Mutational analysis of a minibinder against a methyltransferase small domain-containing protein

The binder covered a surface of the target where hydrophobic side chains lay between an acidic stretch of helix and a lysine-bearing loop. The target was a methyltransferase small domain-containing protein from Aerococcaceae, and the binder was a helical minibinder of 81 residues. All complexes were modelled, and the binding outcomes drawn from them were predictions, not measurements.

Target sequence: MSNQYFENNEHLDHNVRTIQFQWLNFPLTFKTDSGVFSKNQVDYGSKVLLEAVVEDLSSLLEGPIVELGSGYGPIAISLAKSYPKIEVIGVEINQRAQLLSQDNAERNQVSNCTFIHHDATTVTLEKSAHVVVTNPPIRAGKAVIQAFVKQAHQILQPNGILYVVIQKKQGAPSMAKYMERLFDNVEKITQDKGYWILKSVK

Starting binder sequence: NRERQRRVREAKIELNVRIHYLDSEETRREAMAMYREALALHRENRALGGKSEEKAEATERGLAELAAFISAKEEEEARQR

Computed backbone of the complex, before any changes:
Amino acid sequence: MSNQYFENNEHLDHNVRTIQFQWLNFPLTFKTDSGVFSKNQVDYGSKVLLEAVVEDLSSLLEGPIVELGSGYGPIAISLAKSYPKIEVIGVEINQRAQLLSQDNAERNQVSNCTFIHHDATTVTLEKSAHVVVTNPPIRAGKAVIQAFVKQAHQILQPNGILYVVIQKKQGAPSMAKYMERLFDNVEKITQDKGYWILKSVK
Amino acid sequence: NRERQRRVREAKIELNVRIHYLDSEETRREAMAMYREALALHRENRALGGKSEEKAEATERGLAELAAFISAKEEEEARQR
């Protein structure tokens, strides 16, 4: 009874999983699938980033908040839940992950979050971002993760803020030097189990 | 110590989110209770030398700002009645 598209998806091994994530007082549910980052649980670096961002942001935040490399949506959806009146936009190049993230936003009853299927290193937005957050794709290599940060700088409004999570052993000091050159400022606002949260202000 | 600092941090994070959910007198009252608890934890940590004076002052200013935000929201809701 399925059309050829659905048969091909079933044939392509749609191994959908359901994971739970307790974000503060919000029990969130995410569906993941084969081929998406961190399909078995919300990544620990993502948790460290979320806590640091919510701790650091002003109560006068206006948005929008943009996540570069949003995956199946755990960071963007958690932020949208934290700031129900602020627009949150996730950008994701993996179509399977992006479609999951849209479903996950609906699943968690989050209406202020949208997900764009696009290359994070070239994305442009109608409205400049107040905040950009990213857990960049380390396995894609140094040039790609620096391109994420460069694009974040380009889409940020003046005085807008970039937050990056990256492990010390995966090049956090080098990323800090890159952010310093690009923004003329950088701060490691916290660290946890080797994960650094780096902040720059445009 | 690090545990006291972590408790202050966690209390502040929860309050930073709760202020976006002040739709009723009950939720505003609960948020004020959370503020008072966070402030008490902060003052204990400060008295025991948990942070530099600069960081402690910044934390106190942040907590005061959140309390003012809750009060302003209560006044706004009262005018709509």

Helix 1 of the binder supplied most of the starting interface. Its R9 formed salt bridges with target E51 and E55, its I13 and V17 rested on the patch around target L24, and its N16 hydrogen-bonded to the backbone of target V54. Farther along, binder H20 lay against target Y83, and binder Y21 against target F26 and P84. Each trial mutated the working design, the best binder up to that point, and was judged against it.

Trial 1. When V17L and I19M were put into the binder, predicted affinity fell sharply. Binder V17 had nestled against target L24, F26 and S82, whereas I19 had only grazed target S59. The variant could not be placed reliably, so its contacts were unknown. Leucine may have been too large for the valine's site, although its effect was not separated from that of I19M. Neither mutation was kept.

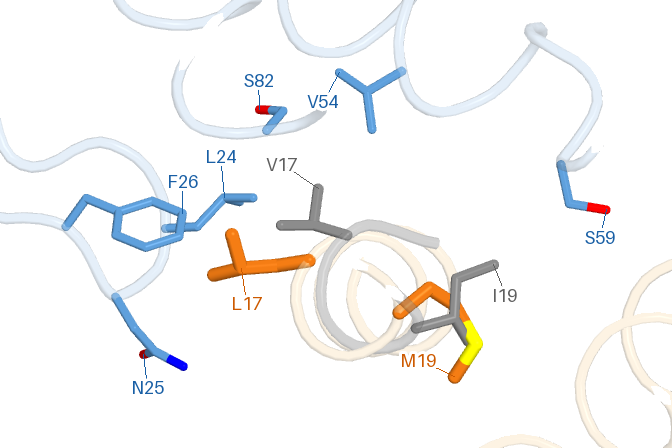
V17L and I19M laid onto the earlier design's pose near target L24, F26, S59 and S82, with old side chains gray, new ones orange and target residues blue. Here and below, any dashes link polar atoms that lie close in one sampled model; the text counts only contacts that most of the models share.

Trial 2. In this binder, R9K with R18M reduced predicted binding. Lysine at position 9 still leaned on target E55 but lost the arginine's salt bridges to target E51 and E55. M18 gave up a marginal contact with target N25, and binder D23 gained a salt bridge to target K85. Arginine's broad guanidinium group probably spanned the glutamates better than lysine could, despite their equal charge. The starting design was retained.

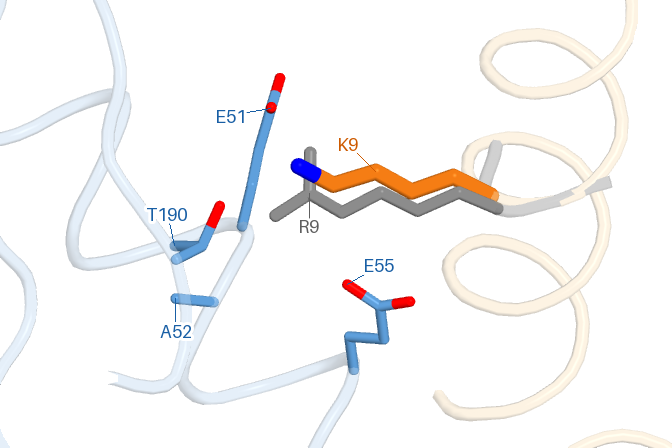
R9K beside target E51, A52, E55 and T190.

Trial 3. Against the target, the form carrying E10R and K12M was predicted to perform better than the working design. Binder E10 had made no lasting contact, but arginine there reached target L24. M12 lost the lysine's faint contact with target E55, and binder H20 ceased to touch target P84. Added packing by the arginine's aliphatic stem was a plausible source of the gain, though neither mutation was tested alone. Both entered the working design.

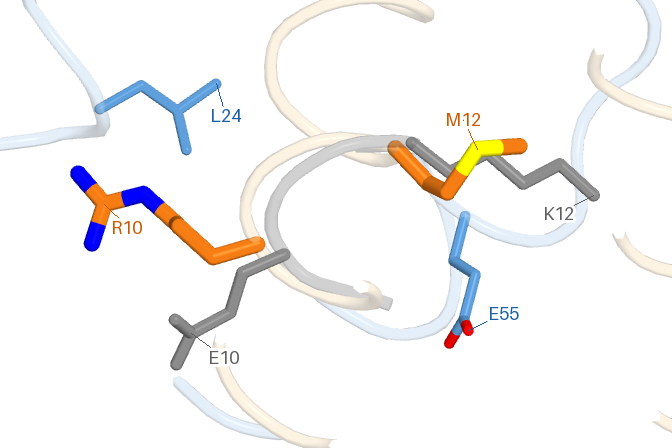
E10R and K12M with target L24 and E55.

Trial 4. The V17F, I19S and H20Y variant, modelled with the target, was seemingly a much weaker binder. In the working design, V17 had met target L24, F26 and S82, I19 had met target S59, and H20 had met target Y83. No dependable binding mode emerged, and the variant was dropped. As in trial 1, crowding at position 17 was a possible cause, but position 19 had also changed both times.

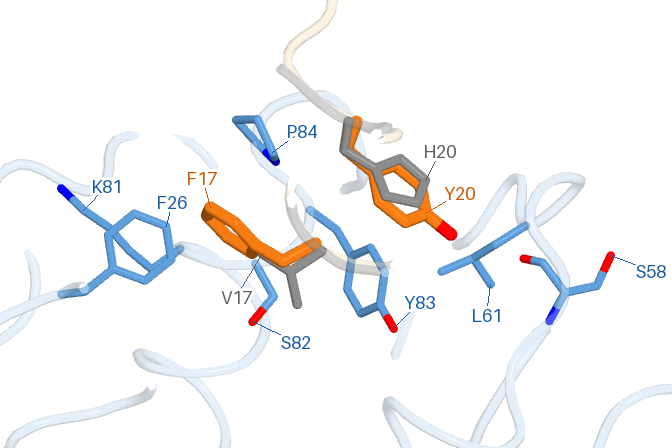
V17F and H20Y laid onto the earlier design's pose near target F26, S82, Y83 and P84.

Trial 5. The model suggested that L22F with E37S left affinity far lower than before. Neither binder L22, in the loop after helix 1, nor E37, in helix 2, had touched the target consistently, and the variant's placement was uncertain. The contacts did not explain the loss, and the working design stood.

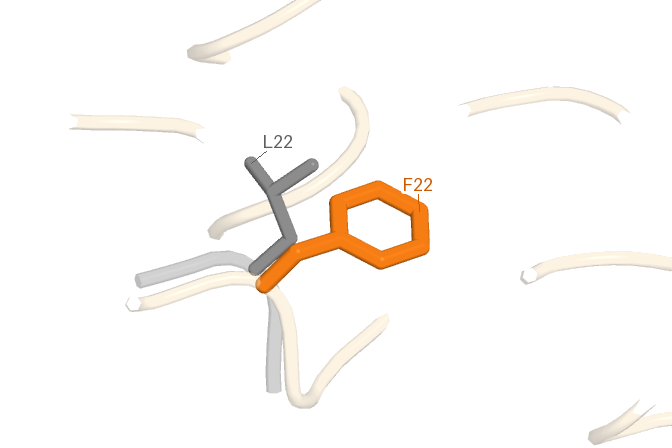
L22F, with no target residue close enough to be drawn.

Trial 6. Predicted engagement of the target by the R9F and Y21F variant waned markedly. Binder F9 lay against target E51 and E55 but could not form the arginine's salt bridges. F21 kept contact with target F26 and P84 and added S82, yet without a hydroxyl it lost the hydrogen bond to the backbone of target K81. These polar losses apparently outweighed any relief from binder K73 no longer sitting near the like-charged target K85. Both mutations were discarded.

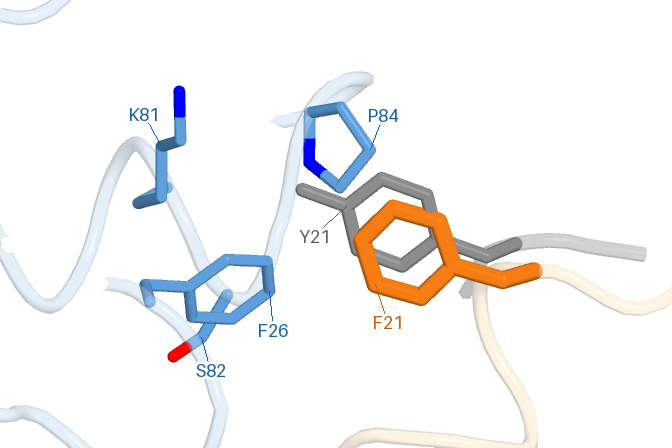
Y21F among target F26, K81, S82 and P84.

Trial 7. When L22F and R81Q were introduced, computed affinity dropped steeply. Neither binder L22 nor the terminal R81 had held a stable target contact, and the variant had no trustworthy pose. Its resemblance to trial 5 cast suspicion on L22F, perhaps through a disturbance of the binder's own loop, although the contacts gave no explanation. The pair was not carried forward.

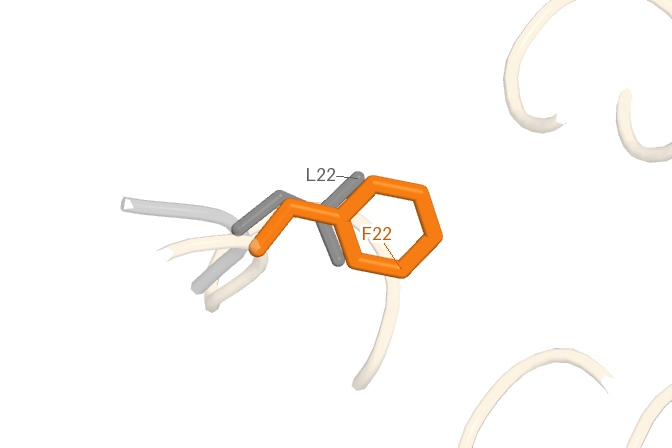
L22F in the binder loop, with no target residue within drawing range.

Trial 8. In this binder, I13R with N16E greatly reduced predicted binding. Binder I13 had sat among target L24, E51, V54 and E55, while N16 had hydrogen-bonded to the backbone of target V54 and E55. No reliable complex was obtained. Arginine may have fitted the compact isoleucine site poorly despite the nearby acids, and a charged glutamate cannot donate hydrogen bonds as asparagine does. The working design was unchanged.

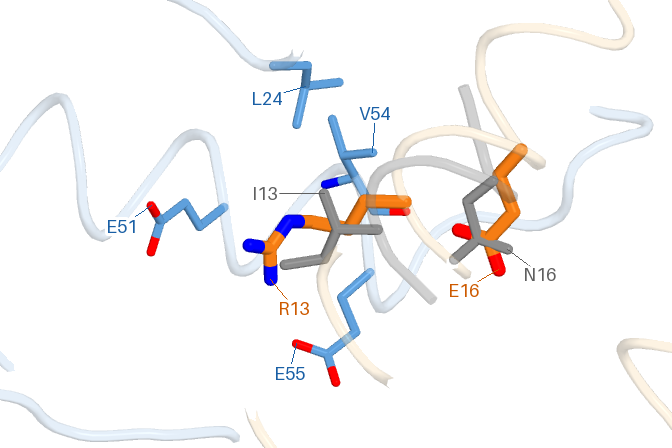
I13R and N16E with target L24, E51, V54 and E55.

Trial 9. The R9Y, Y21L and F69D form was predicted to perform far worse than the working design. The mutations removed the arginine paired with target E51 and E55, the tyrosine bonded to the backbone of target K81, and a helix 3 ring resting on target S59. The variant could not be positioned with confidence, and any of these losses could have contributed. None of the mutations was kept.

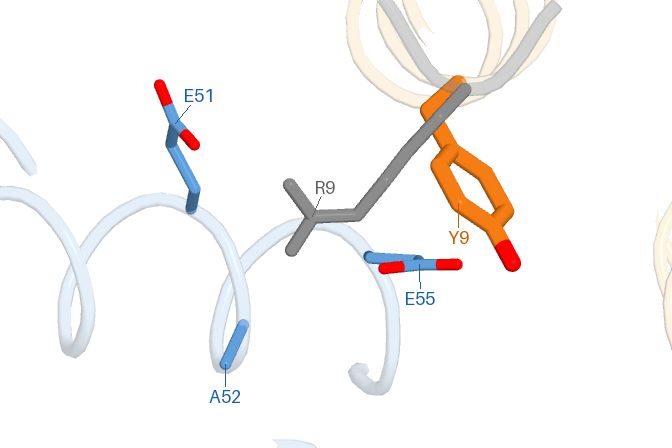
R9Y beside target E51, A52 and E55.

Trial 10. Modelled with the target, the R9V, Y21D and D23W variant appeared to bind far more weakly. Binder R9 had been paired with target E51 and E55, and D23 with target K85, while Y21 had covered target F26 and P84. No credible pose remained, plausibly because salt bridges were removed at both ends of the interface and a charge was set against a nonpolar patch. The variant was set aside.

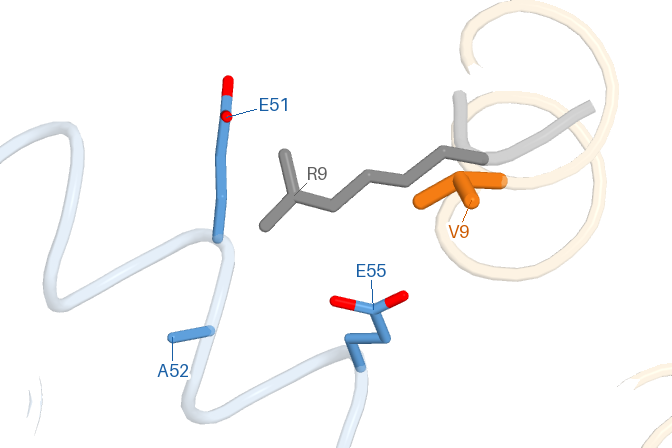
R9V laid onto the earlier design's pose beside target E51, A52 and E55.

Trial 11. The model suggested that L39A, R43K and F69Y left affinity about where it was. Binder positions 39 and 43, in helix 2, made no persistent target contact before or after, and Y69 rested on target S59 as phenylalanine had. Preserving the aromatic ring seemed enough to preserve that contact. The mutations were not adopted.

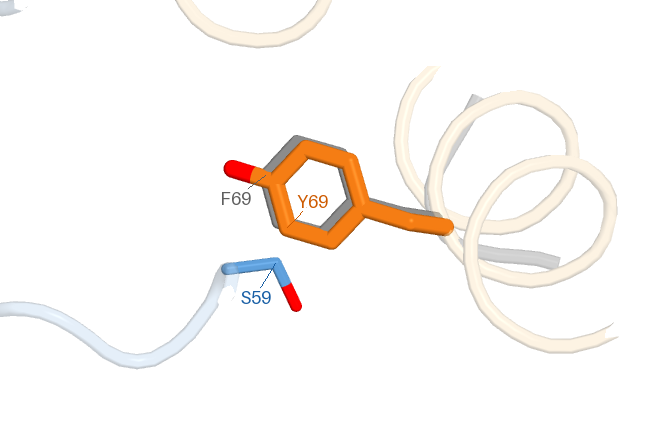
F69Y next to target S59.

Trial 12. Predicted engagement by the D23E, E30R and E37S variant intensified greatly. Binder E23 kept the salt bridge to target K85, while positions 30 and 37 still lacked regular target contacts. The pose shifted, and binder N16 settled against target V54 and gained hydrogen bonds to target Y83 and the L57 backbone, giving up its bond to the E55 backbone. Binder I19 left target S59, and K73 no longer lay near target K85. The longer glutamate, or the removal of negative charge from helix 2 near an acidic surface, may have favored the new seating, but no mutation was isolated. All three entered the working design, which made E37S a less likely cause of the loss in trial 5.

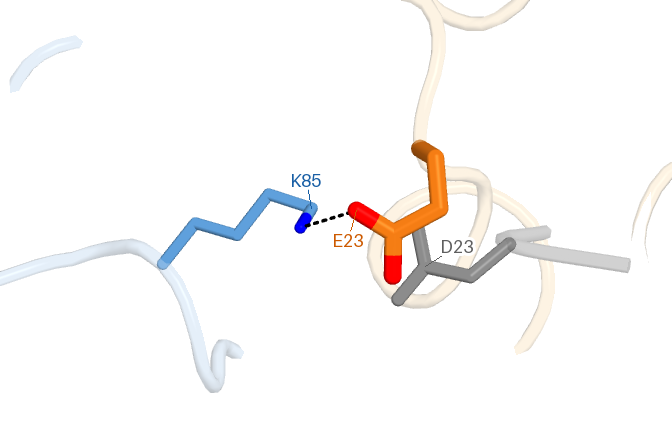
D23E with target K85.

Trial 13. When N16K and E23D were put into the binder, predicted affinity fell substantially. Binder K16 hydrogen-bonded to the backbone of target E55 and L57 but lacked the asparagine's bonds to target Y83 and the V54 backbone. The pose moved, D23 did not hold target K85, and binder R28 lost contact with target L60 and K85. Because aspartate had reached that lysine in earlier designs, its shorter length alone seemed an incomplete explanation. Neither mutation was retained.

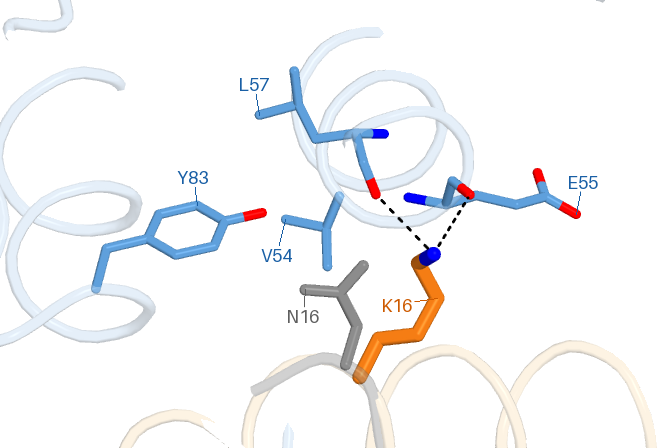
N16K among target V54, E55, L57 and Y83.

Trial 14. In this binder, R9M, L22Y and R36L together severely reduced computed binding. Binder R9 had bridged target E51 and E55, L22 had just brushed target K85, and R36 had lain against target S58 and bonded to its backbone. The variant's pose was unresolved. The loss fitted earlier trials that replaced R9 or put a ring at position 22, though R36L may also have mattered. The working design stood.

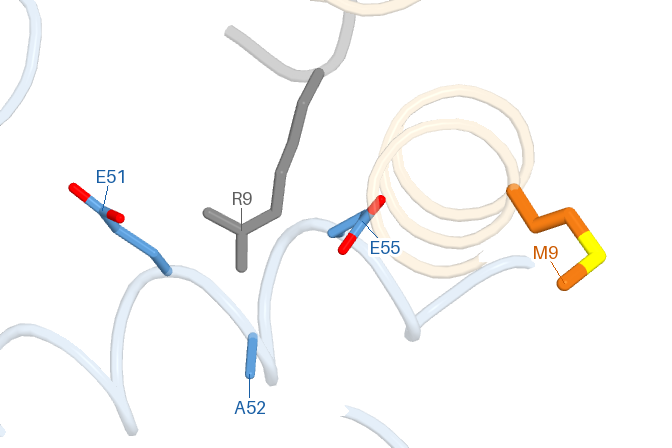
R9M laid onto the earlier design's pose near target E51, A52 and E55.

Trial 15. The Y21S, M32H and R36N form was predicted to perform much worse than the working design. Binder S21 lost the tyrosine's contacts with target F26, K81 and P84 and only skimmed target K85. H32 gained hydrogen bonds to target S59 but lost target L60, and N36 released target S58. Binder V17, R28 and Y35 also lost packing against target F26, K85 and S58, respectively. New contacts from binder H20 to target L61 and from R43 to target E55 apparently did not compensate, and the variant was rejected.

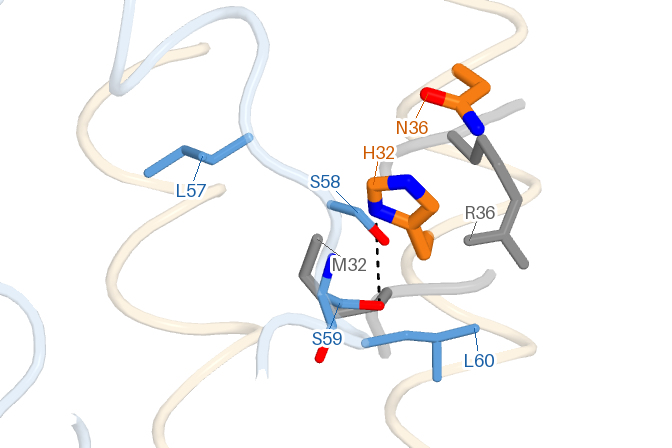
M32H and R36N along target L57, S58, S59 and L60.

The best design overall came from trial 12. It carried E10R, K12M, D23E, E30R and E37S, had a confidently modelled interface, and was predicted to bind far better than the starting binder.

Final binder sequence: NRERQRRVRRAMIELNVRIHYLESEETRRRAMAMYRSALALHRENRALGGKSEEKAEATERGLAELAAFISAKEEEEARQR

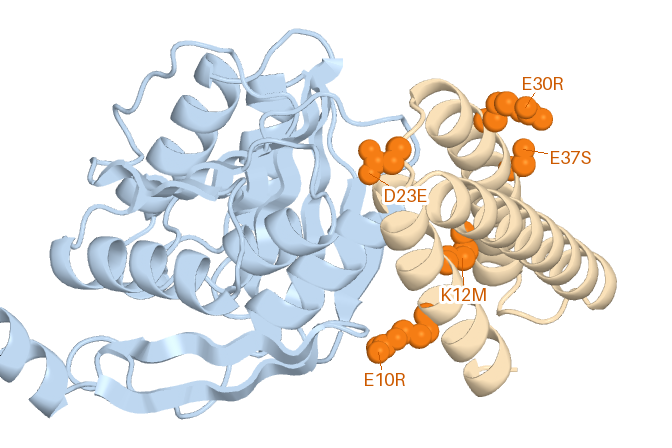
The final complex, with the target pale blue, the binder pale orange and side chains that differ from the start as orange spheres.

The predictions favored an interface carried by binder helix 1, with arginine at 9 for target E51 and E55, compact hydrophobic residues at 13 and 17 for the patch around target L24, and asparagine at 16 for the target backbone and Y83. Tyrosine at 21 supplied both a ring for target F26 and P84 and a hydroxyl for the K81 backbone. Arginine at 10, against target L24, and glutamate at 23, paired with target K85, accompanied the gains. In the final pose, binder helix 2 covered target S58 to L60 with R28, R29, M32, Y35 and R36, while its R43 and R46 paired with target D56 and E55, respectively. Because mutations always came in groups, these preferences remained inferences. On that evidence, the predictions disfavored replacing binder R9 or Y21, enlarging V17, placing a charge at 13 or 16, and introducing an aromatic ring at 22.